User: The target is a bacterial glutaredoxin: MASVIIYTTNSCPYCKAAKNLLHSKGIPYQEINVEEDQTKRKWLTQVTGQRTVPQIFINDKSIGGFQELSELDQEGKLDGMLV
The starting design is a nanobody of 116 residues: QVQLVESGGGLVQPGGRLRLSCAASGFTSSILAMQWYRQSPGTERELVAAIYSLTGKTDYGDSVKGRFTISRDNAKTTVYLEMNSLKPEDTATYYCSAGTLYGPYWGRGTQVTVSS

Co-folded model of the target and the binder:
């Protein structure tokens, strides 16, 4: 079973956009809010090279943020990653 | 089981070069980054180089920039560290690390000694 994890903060427009995209596609996901978790934010930056949210993982692979999620969806590749 | 196996360490003269390798196997989680760290006695472990799976981007510690190059093979299971223009201050145990969502994994380390 595929897993989708999205790391977010509170006032994050791209996080909201990413969640809306996943909802519109019927894709279940786990949201982990890291607003007050600097240790986790630092760890995410260490392993992805990216400081920003959202950070989205499908089957434990980083796919990046909202732009990358949107591109996968527009190219028809997102459903194939969820199997 | 998860394994990270370093090789290529040794004794080299100042100005010399070495190539370190790290082979990763047994991972059930995706490897997000492969990294090289080093530690000399009495110091903290420091980042030497990183390569990120998503972008292929590389990062280097300030003291090795321009002298060291991190790379990976096409299968993305082996990472390399090309070390050029080696200096006595590069003497350290070099550790391979693989970063996953669930934390870092470490190899046993390989010794690099730069001495006349």
């Amino acid at each position: 079973m595929a897993s989708v994890i999205i790391y977010t903060t509170n006032s994050c427009p791209y996080c909201k956009a990413a969640k809306n995209l996943l909802h519109s596609k019927g894709i279940p996901y786990q949201e982990i809010n890291v607003e007050e978790d600097q240790t986790k934010r630092k760890w995410l930056t260490q392993v992805t090279g990216q400081r920003t949210v959202p950070q989205i993982f499908i089957n434990d692979k980083s796919i990046g943020g909202f732009q990358e999620l949107s591109e996968l969806d527009q190219e028809g590749k997102l459903d194939g990653m969820l199997v | 089981q998860v394994q990270l196996v370093e090789s290529g360490g040794g004794l080299v003269q100042p100005g010399g070069r070495l190539r370190l390798s790290c082979a990763a196997s047994g991972f059930t989680s995706s490897i997000l980054a492969m990294q090289w760290y080093r530690q000399s006695p009495g110091t903290e472990r420091e980042l030497v180089a990183a390569i990120y799976s998503l972008t292929g981007k590389t990062d280097y510690g300030d003291s090795v920039k321009g002298r060291f190059t991190i790379s990976r093979d096409n299968a993305k299971t082996t990472v390399y560290l090309e070390m050029n223009s080696l200096k006595p201050e590069d003497t350290a145990t070099y550790y391979c690390s693989a970063g996953t969502l669930y934390g870092p994994y470490w190899g046993r380390g390989t010794q690099v000694t730069v001495s006349s």
How does it sit on the target?

Expert: All structures here are computed, and every gain, loss or tie in binding is likewise an estimate, never a measurement. Numbering runs sequentially along each chain, without an antibody scheme.

The nanobody covers a target helix carrying W43, Q46 and V47, plus neighbouring strands and loops. In CDR1, S30 rests against target K61, L32 against V47, F57 and K61, and A33 against V47, while Q35 hydrogen-bonds to the backbone of target Q46. In CDR2, Y52 lies along target V47, T48 and G49, and L54 meets S62 and I63. In CDR3, T100 makes a backbone hydrogen bond with target W43, which P104 also touches. Binder L101 nestles against target Y7, F57 and D60, and binder Y102 leans on D60 and hydrogen-bonds to it.

User: What does T55Q+T100V do?

Expert: Predicted binding is weaker. In the parent, meaning the best design so far, T55 in CDR2 grazes target Q50 and T100 has its backbone bond to target W43. The new design cannot be placed reliably on the target, so its contacts are unknown, and neither mutation can be blamed individually.

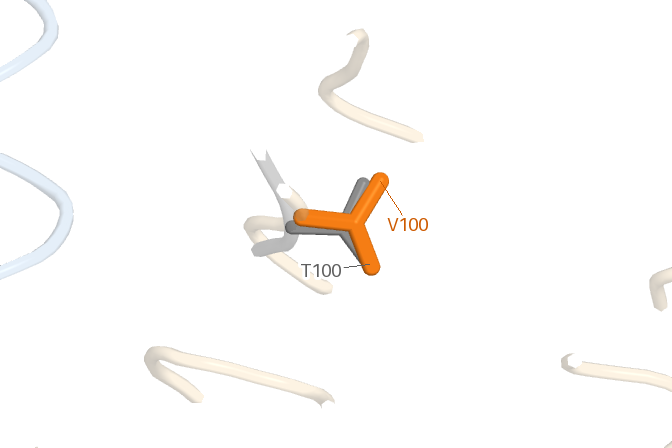
T100V with the old side chain gray and the new one orange; target residues, blue in these close-ups, are too distant to appear. Throughout, dashed lines are the polar contacts of just the one model drawn; the text follows the consensus of the predictions, so the two can differ.

User: What about Q35N?

Expert: It gives weaker predicted binding. Asparagine keeps the amide but is one carbon shorter, so it may fall short of the target Q46 backbone. That is tentative, because the modelled placement is uncertain.

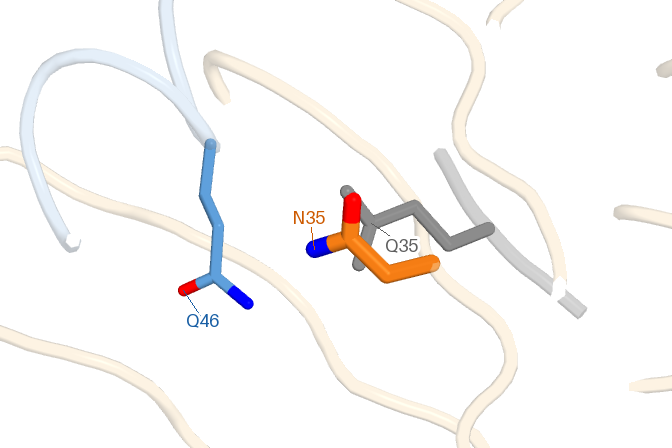
Q35N beside target Q46.

User: And K57L, in CDR2?

Expert: Predicted binding weakens. The binder's lysine only brushes target G49, and with leucine no dependable complex emerges. So faint a contact does not explain the loss.

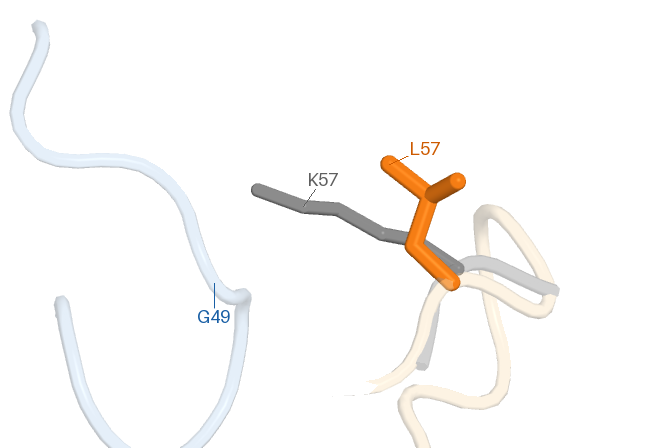
K57L beside target G49.

User: How does S30Y fare?

Expert: Predicted binding is stronger, and this design becomes the parent. Serine meets only target K61, whereas tyrosine lies against both D60 and K61. The broad ring plausibly covers more of that surface, including the hydrocarbon stretch of the lysine.

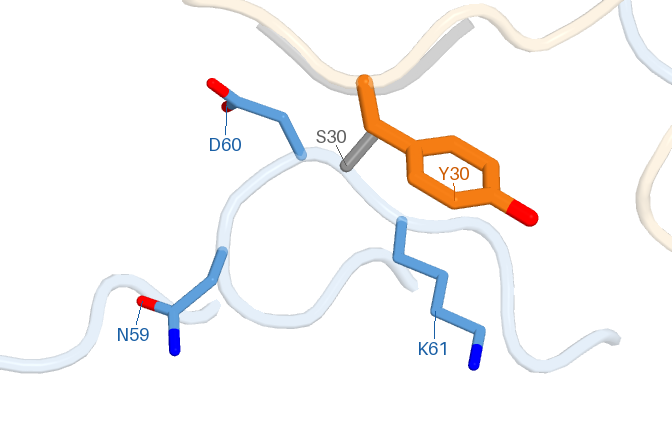
S30Y with target N59, D60 and K61.

User: What happens with Q35N on this parent?

Expert: The prediction is for weaker binding. Glutamine bonds to the target Q46 backbone, but asparagine finds no consistent partner, which fits the idea that it is too short.

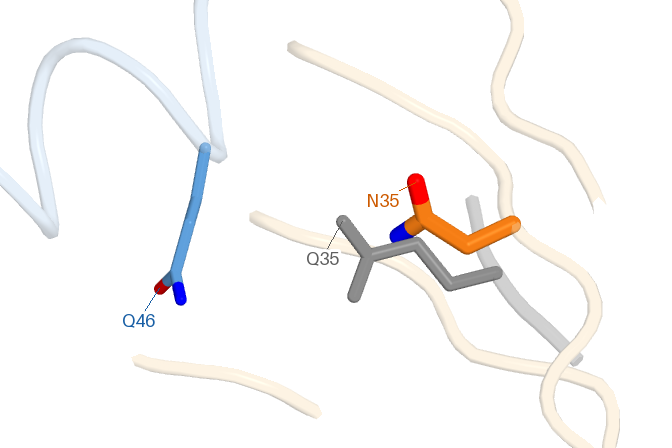
Q35N near target Q46.

User: What does A33V change?

Expert: Predicted binding is about the same, so the parent stays. Valine touches target V47 just as alanine does, while the bond from binder Q35 to the target Q46 backbone disappears. Extra hydrophobic contact might offset that loss, or the bond may contribute little.

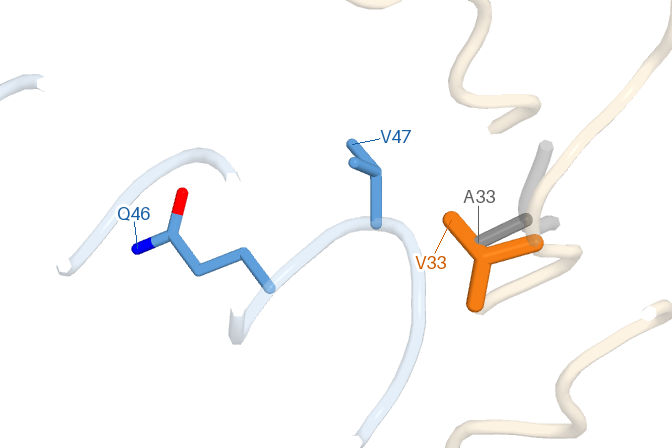
A33V with target Q46 and V47.

User: And Y102H?

Expert: Predicted binding holds level, and the tyrosine is kept. Histidine still hydrogen-bonds to target D60, though it no longer rests against it. Both side chains can donate a hydrogen bond to a carboxylate, which may be the main job here.

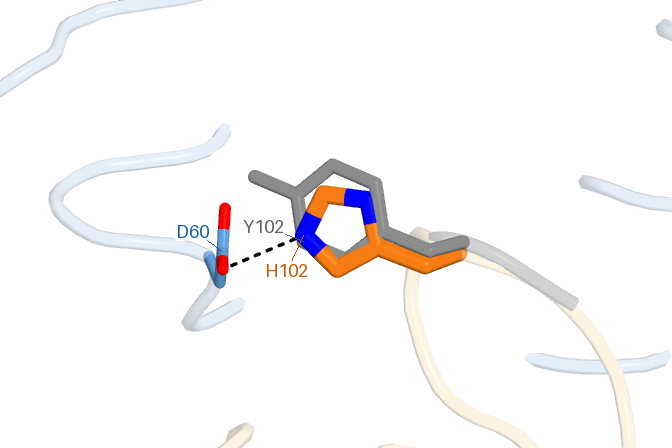
Y102H beside target D60.

User: What about L101I?

Expert: Binding is predicted to be weaker. Isoleucine keeps target F57 and D60 but trades Y7 for W43, and binder Y102 loses its hold on D60. The two residues are equally large, yet isoleucine branches next to the backbone, which probably changes how the loop settles.

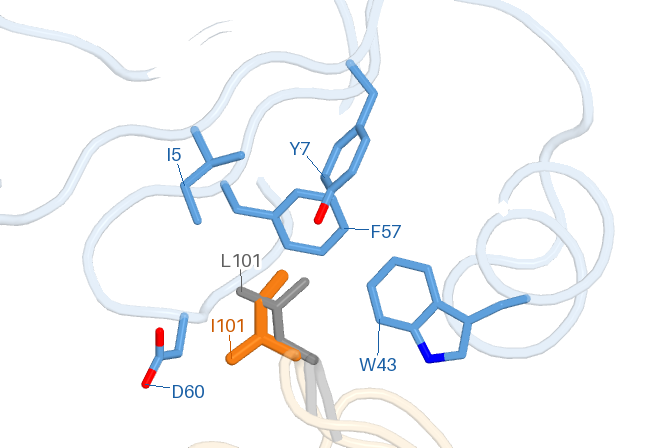
L101I among target I5, Y7, W43, F57 and D60.

User: How does Y30V compare?

Expert: Predicted binding is weaker. Valine touches the same target residues, D60 and K61, so the partners alone do not explain it. Since serine also trails tyrosine, the area of the ring may be what counts.

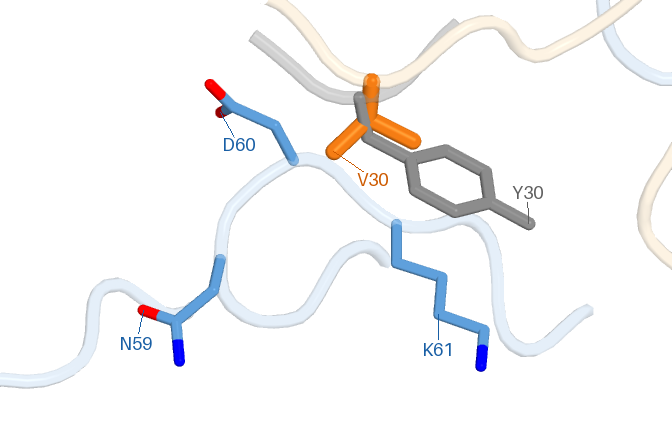
Y30V with target N59, D60 and K61.

User: What does L54R do?

Expert: Predicted binding becomes much stronger, making this the new parent. Arginine keeps leucine's contacts with target S62 and I63 and extends to G64. Its long chain and flat guanidinium group probably suit a strand where glycine leaves the backbone exposed. Acidic target E68 is nearby and could favor the positive charge, though no salt bridge is modelled.

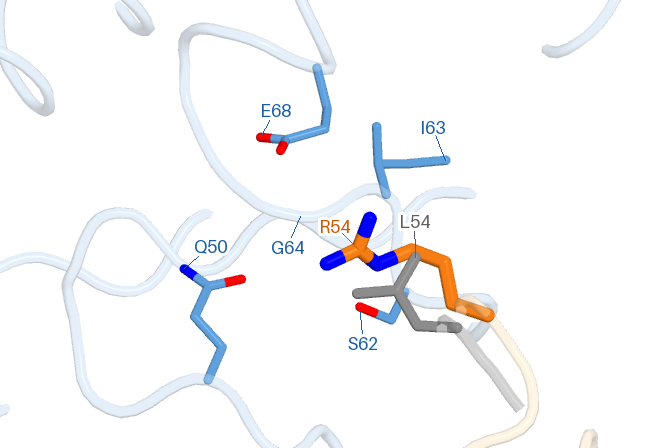
L54R with target Q50, S62, I63, G64 and E68.

User: And Y52S?

Expert: The result is much weaker predicted binding. Tyrosine spans target V47, T48 and G49, where the helix runs into a loop, while serine just skims T48. Removing the ring likely leaves that patch uncovered.

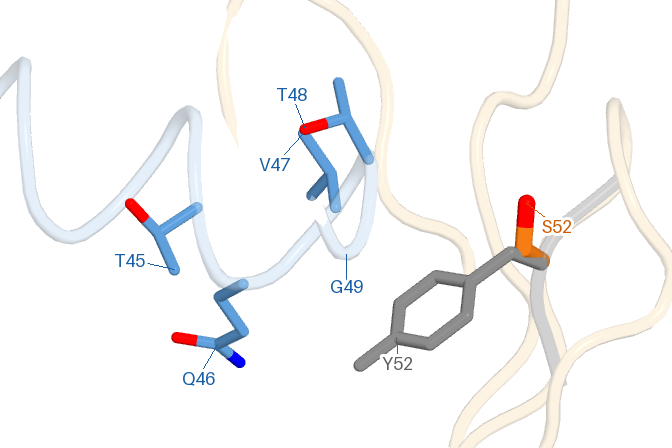
Y52S with target T45, Q46, V47, T48 and G49.

User: What about K57R+L101I?

Expert: Together they make predicted binding weaker. Binder K57 has no lasting partner in this parent, and arginine adds a hydrogen bond to the target G49 backbone. Meanwhile I101 keeps target F57 and D60 but loses Y7. L101I is the likelier cause, given its earlier result alone, but the effect of K57R is not isolated.

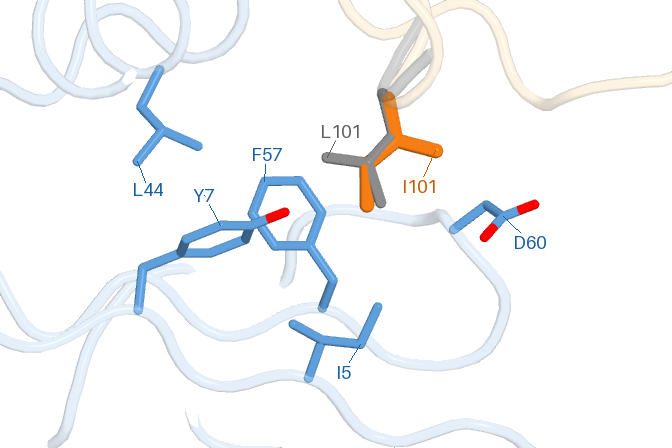
L101I with target I5, Y7, L44, F57 and D60.

User: How does L101D+Y102F fare?

Expert: Predicted binding is far weaker, and the nanobody adopts a different pose. The contacts these positions make with target Y7, F57 and D60 are gone. Instead, binder D101 sits near the like charge of target D79, and binder F102 grazes target S24. Aspartate is a poor match for an aromatic patch beside an acid, and phenylalanine lacks the hydroxyl for bonding to D60, so either could contribute.

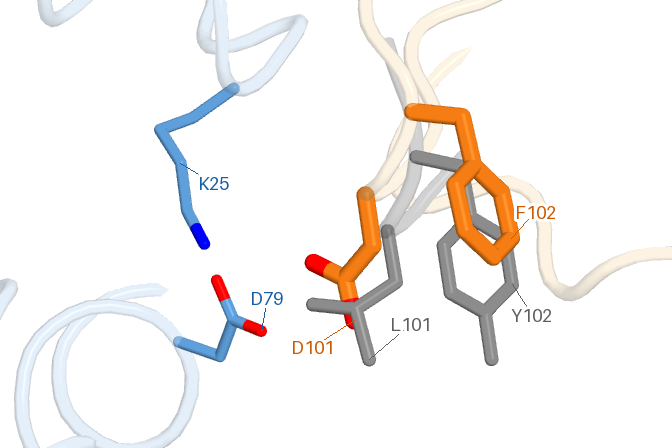
L101D+Y102F near target K25 and D79, with the old binder laid onto the new pose.

User: What does Q35K do?

Expert: Predicted binding is essentially unchanged, and glutamine stays. In this parent, binder Q35 bonds to the backbone of target Q46 and makes a further hydrogen bond to that residue, as does binder Y37. Lysine preserves only the backbone bond, and the Y37 bond goes too. Given the asparagine results, a long hydrogen-bond donor seems to suffice.

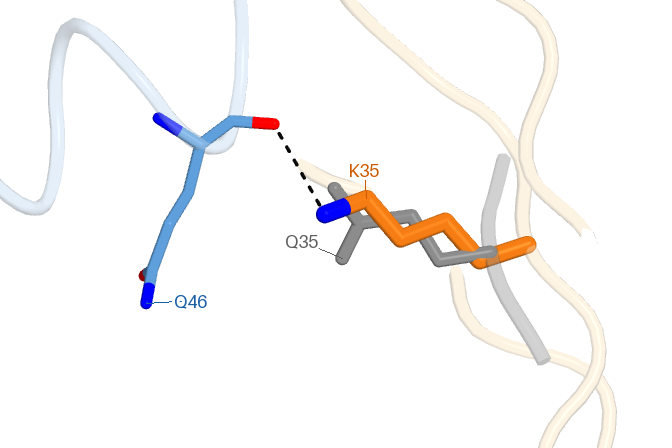
Q35K beside target Q46.

User: And R54Q?

Expert: It leaves predicted binding much weaker. Glutamine retains target S62 but loses I63 and G64. It is shorter than arginine and uncharged, so polarity alone appears insufficient.

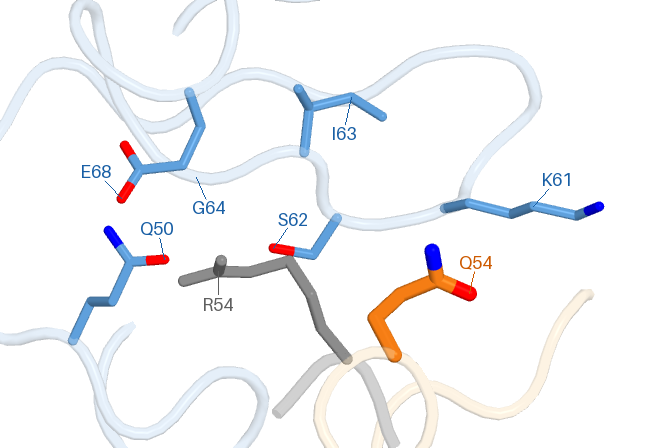
R54Q with target Q50, K61, S62, I63, G64 and E68.

User: What about L101I+Y102H?

Expert: This pair has weaker predicted binding. Isoleucine again swaps target Y7 for W43, and histidine hardly reaches target D60, losing the hydrogen bond. Binder Q35 and Y37 also each lose a bond to target Q46. Histidine alone was tolerated on an earlier parent, which suggests that isoleucine unsettles its neighbour.

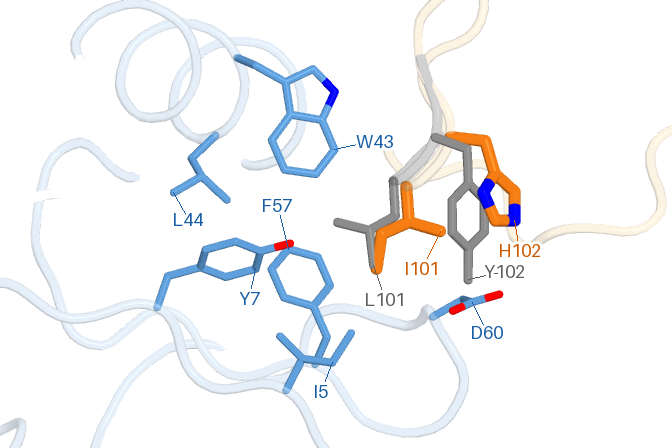
L101I+Y102H with target I5, Y7, W43, L44, F57 and D60.

User: How does R54I compare?

Expert: Predicted binding is far weaker. Isoleucine touches target K61 in place of S62, I63 and G64. Leucine, glutamine and isoleucine all miss G64 and all fall well behind arginine, pointing to reach, charge or both.

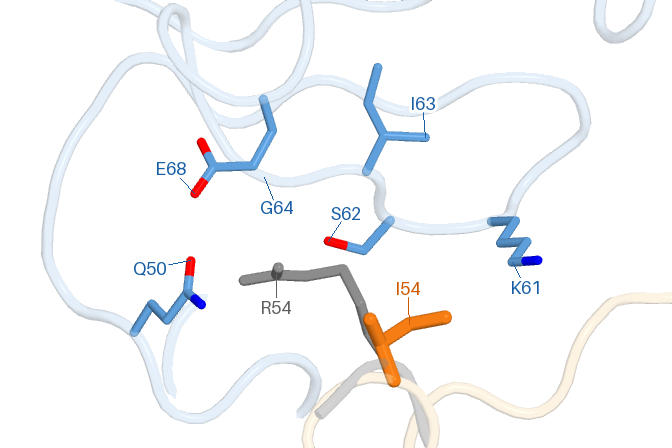
R54I with target Q50, K61, S62, I63, G64 and E68.

User: What happens with G103E+P104G?

Expert: Predicted binding strengthens, and both mutations carry forward. The contacts do not explain why. Binder position 103 only brushes target W43 before and after, glycine at 104 gives up most of proline's contact with that residue, and binder Q35 loses a hydrogen bond to target Q46. Replacing a rigid proline and moving the glycine might let CDR3 settle differently, but neither mutation is tested alone.

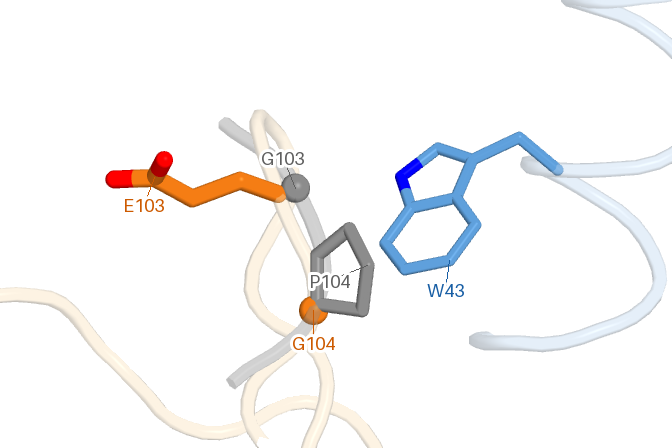
G103E+P104G beside target W43.

User: And L101V?

Expert: Predicted binding is much weaker. In this parent, leucine lies against target Y7 and F57 and has a backbone hydrogen bond with W43. Valine touches target I5, F57 and D60, its backbone bond switches to Y7, and binder T100 loses its own bond to W43. Like isoleucine, valine branches close to the backbone, and it is also smaller, so it probably pulls the loop out of position.

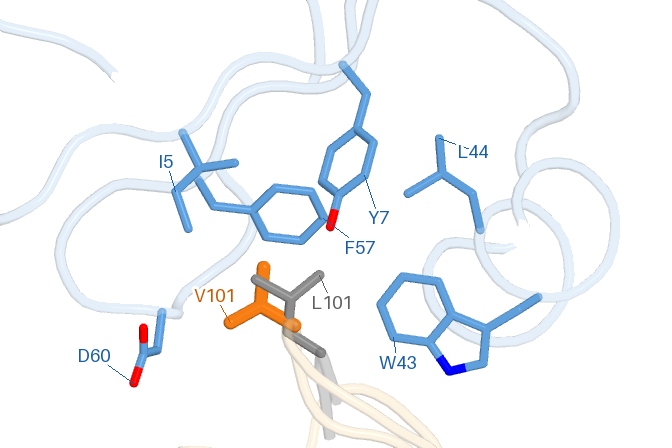
L101V among target I5, Y7, W43, L44, F57 and D60.

User: Which design is best overall, and what does this target want?

Expert: The best carries S30Y+L54R+G103E+P104G, with a confidently modelled interface and much stronger predicted binding than the start: QVQLVESGGGLVQPGGRLRLSCAASGFTSYILAMQWYRQSPGTERELVAAIYSRTGKTDYGDSVKGRFTISRDNAKTTVYLEMNSLKPEDTATYYCSAGTLYEGYWGRGTQVTVSS

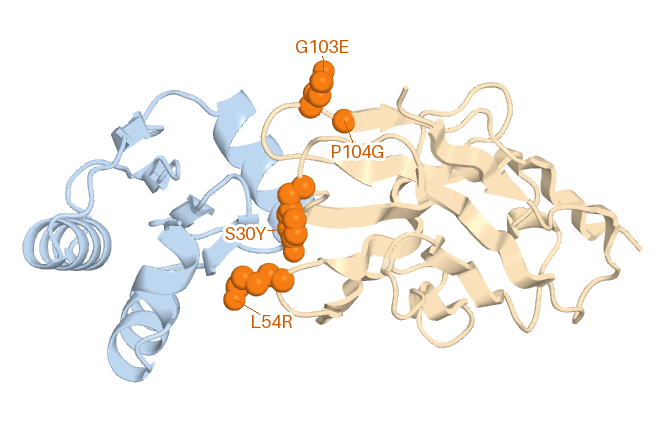
The whole final complex, with the target pale blue, the binder pale orange and the side chains that differ from the start as orange spheres.

The predictions favor broad or long side chains in CDR1 and CDR2: tyrosine at binder position 30 against target K61, tyrosine at 52 across target V47 to G49, and arginine at 54 along target S62 to G64. Binder L32 and A33 supply hydrophobic contact around target V47, although L32 is never varied and valine is tolerated at 33.

In CDR3, they favor leucine at 101 against target Y7 and F57, with backbone hydrogen bonds from binder positions 100 and 101 to target W43. Position 102 appears to need a donor for target D60, either tyrosine or histidine. Binder E103 and G104 are favored as a pair, for unclear reasons. Binder position 35 accepts glutamine or lysine, though it is not among the final design's main contacts.

The changes to avoid, by these predictions, are shrinking binder residues 30 or 52, asparagine at 35, leucine at 57, any of the tested alternatives to arginine at 54, and isoleucine or valine at 101. The pairs T55Q+T100V and L101D+Y102F are also disfavored.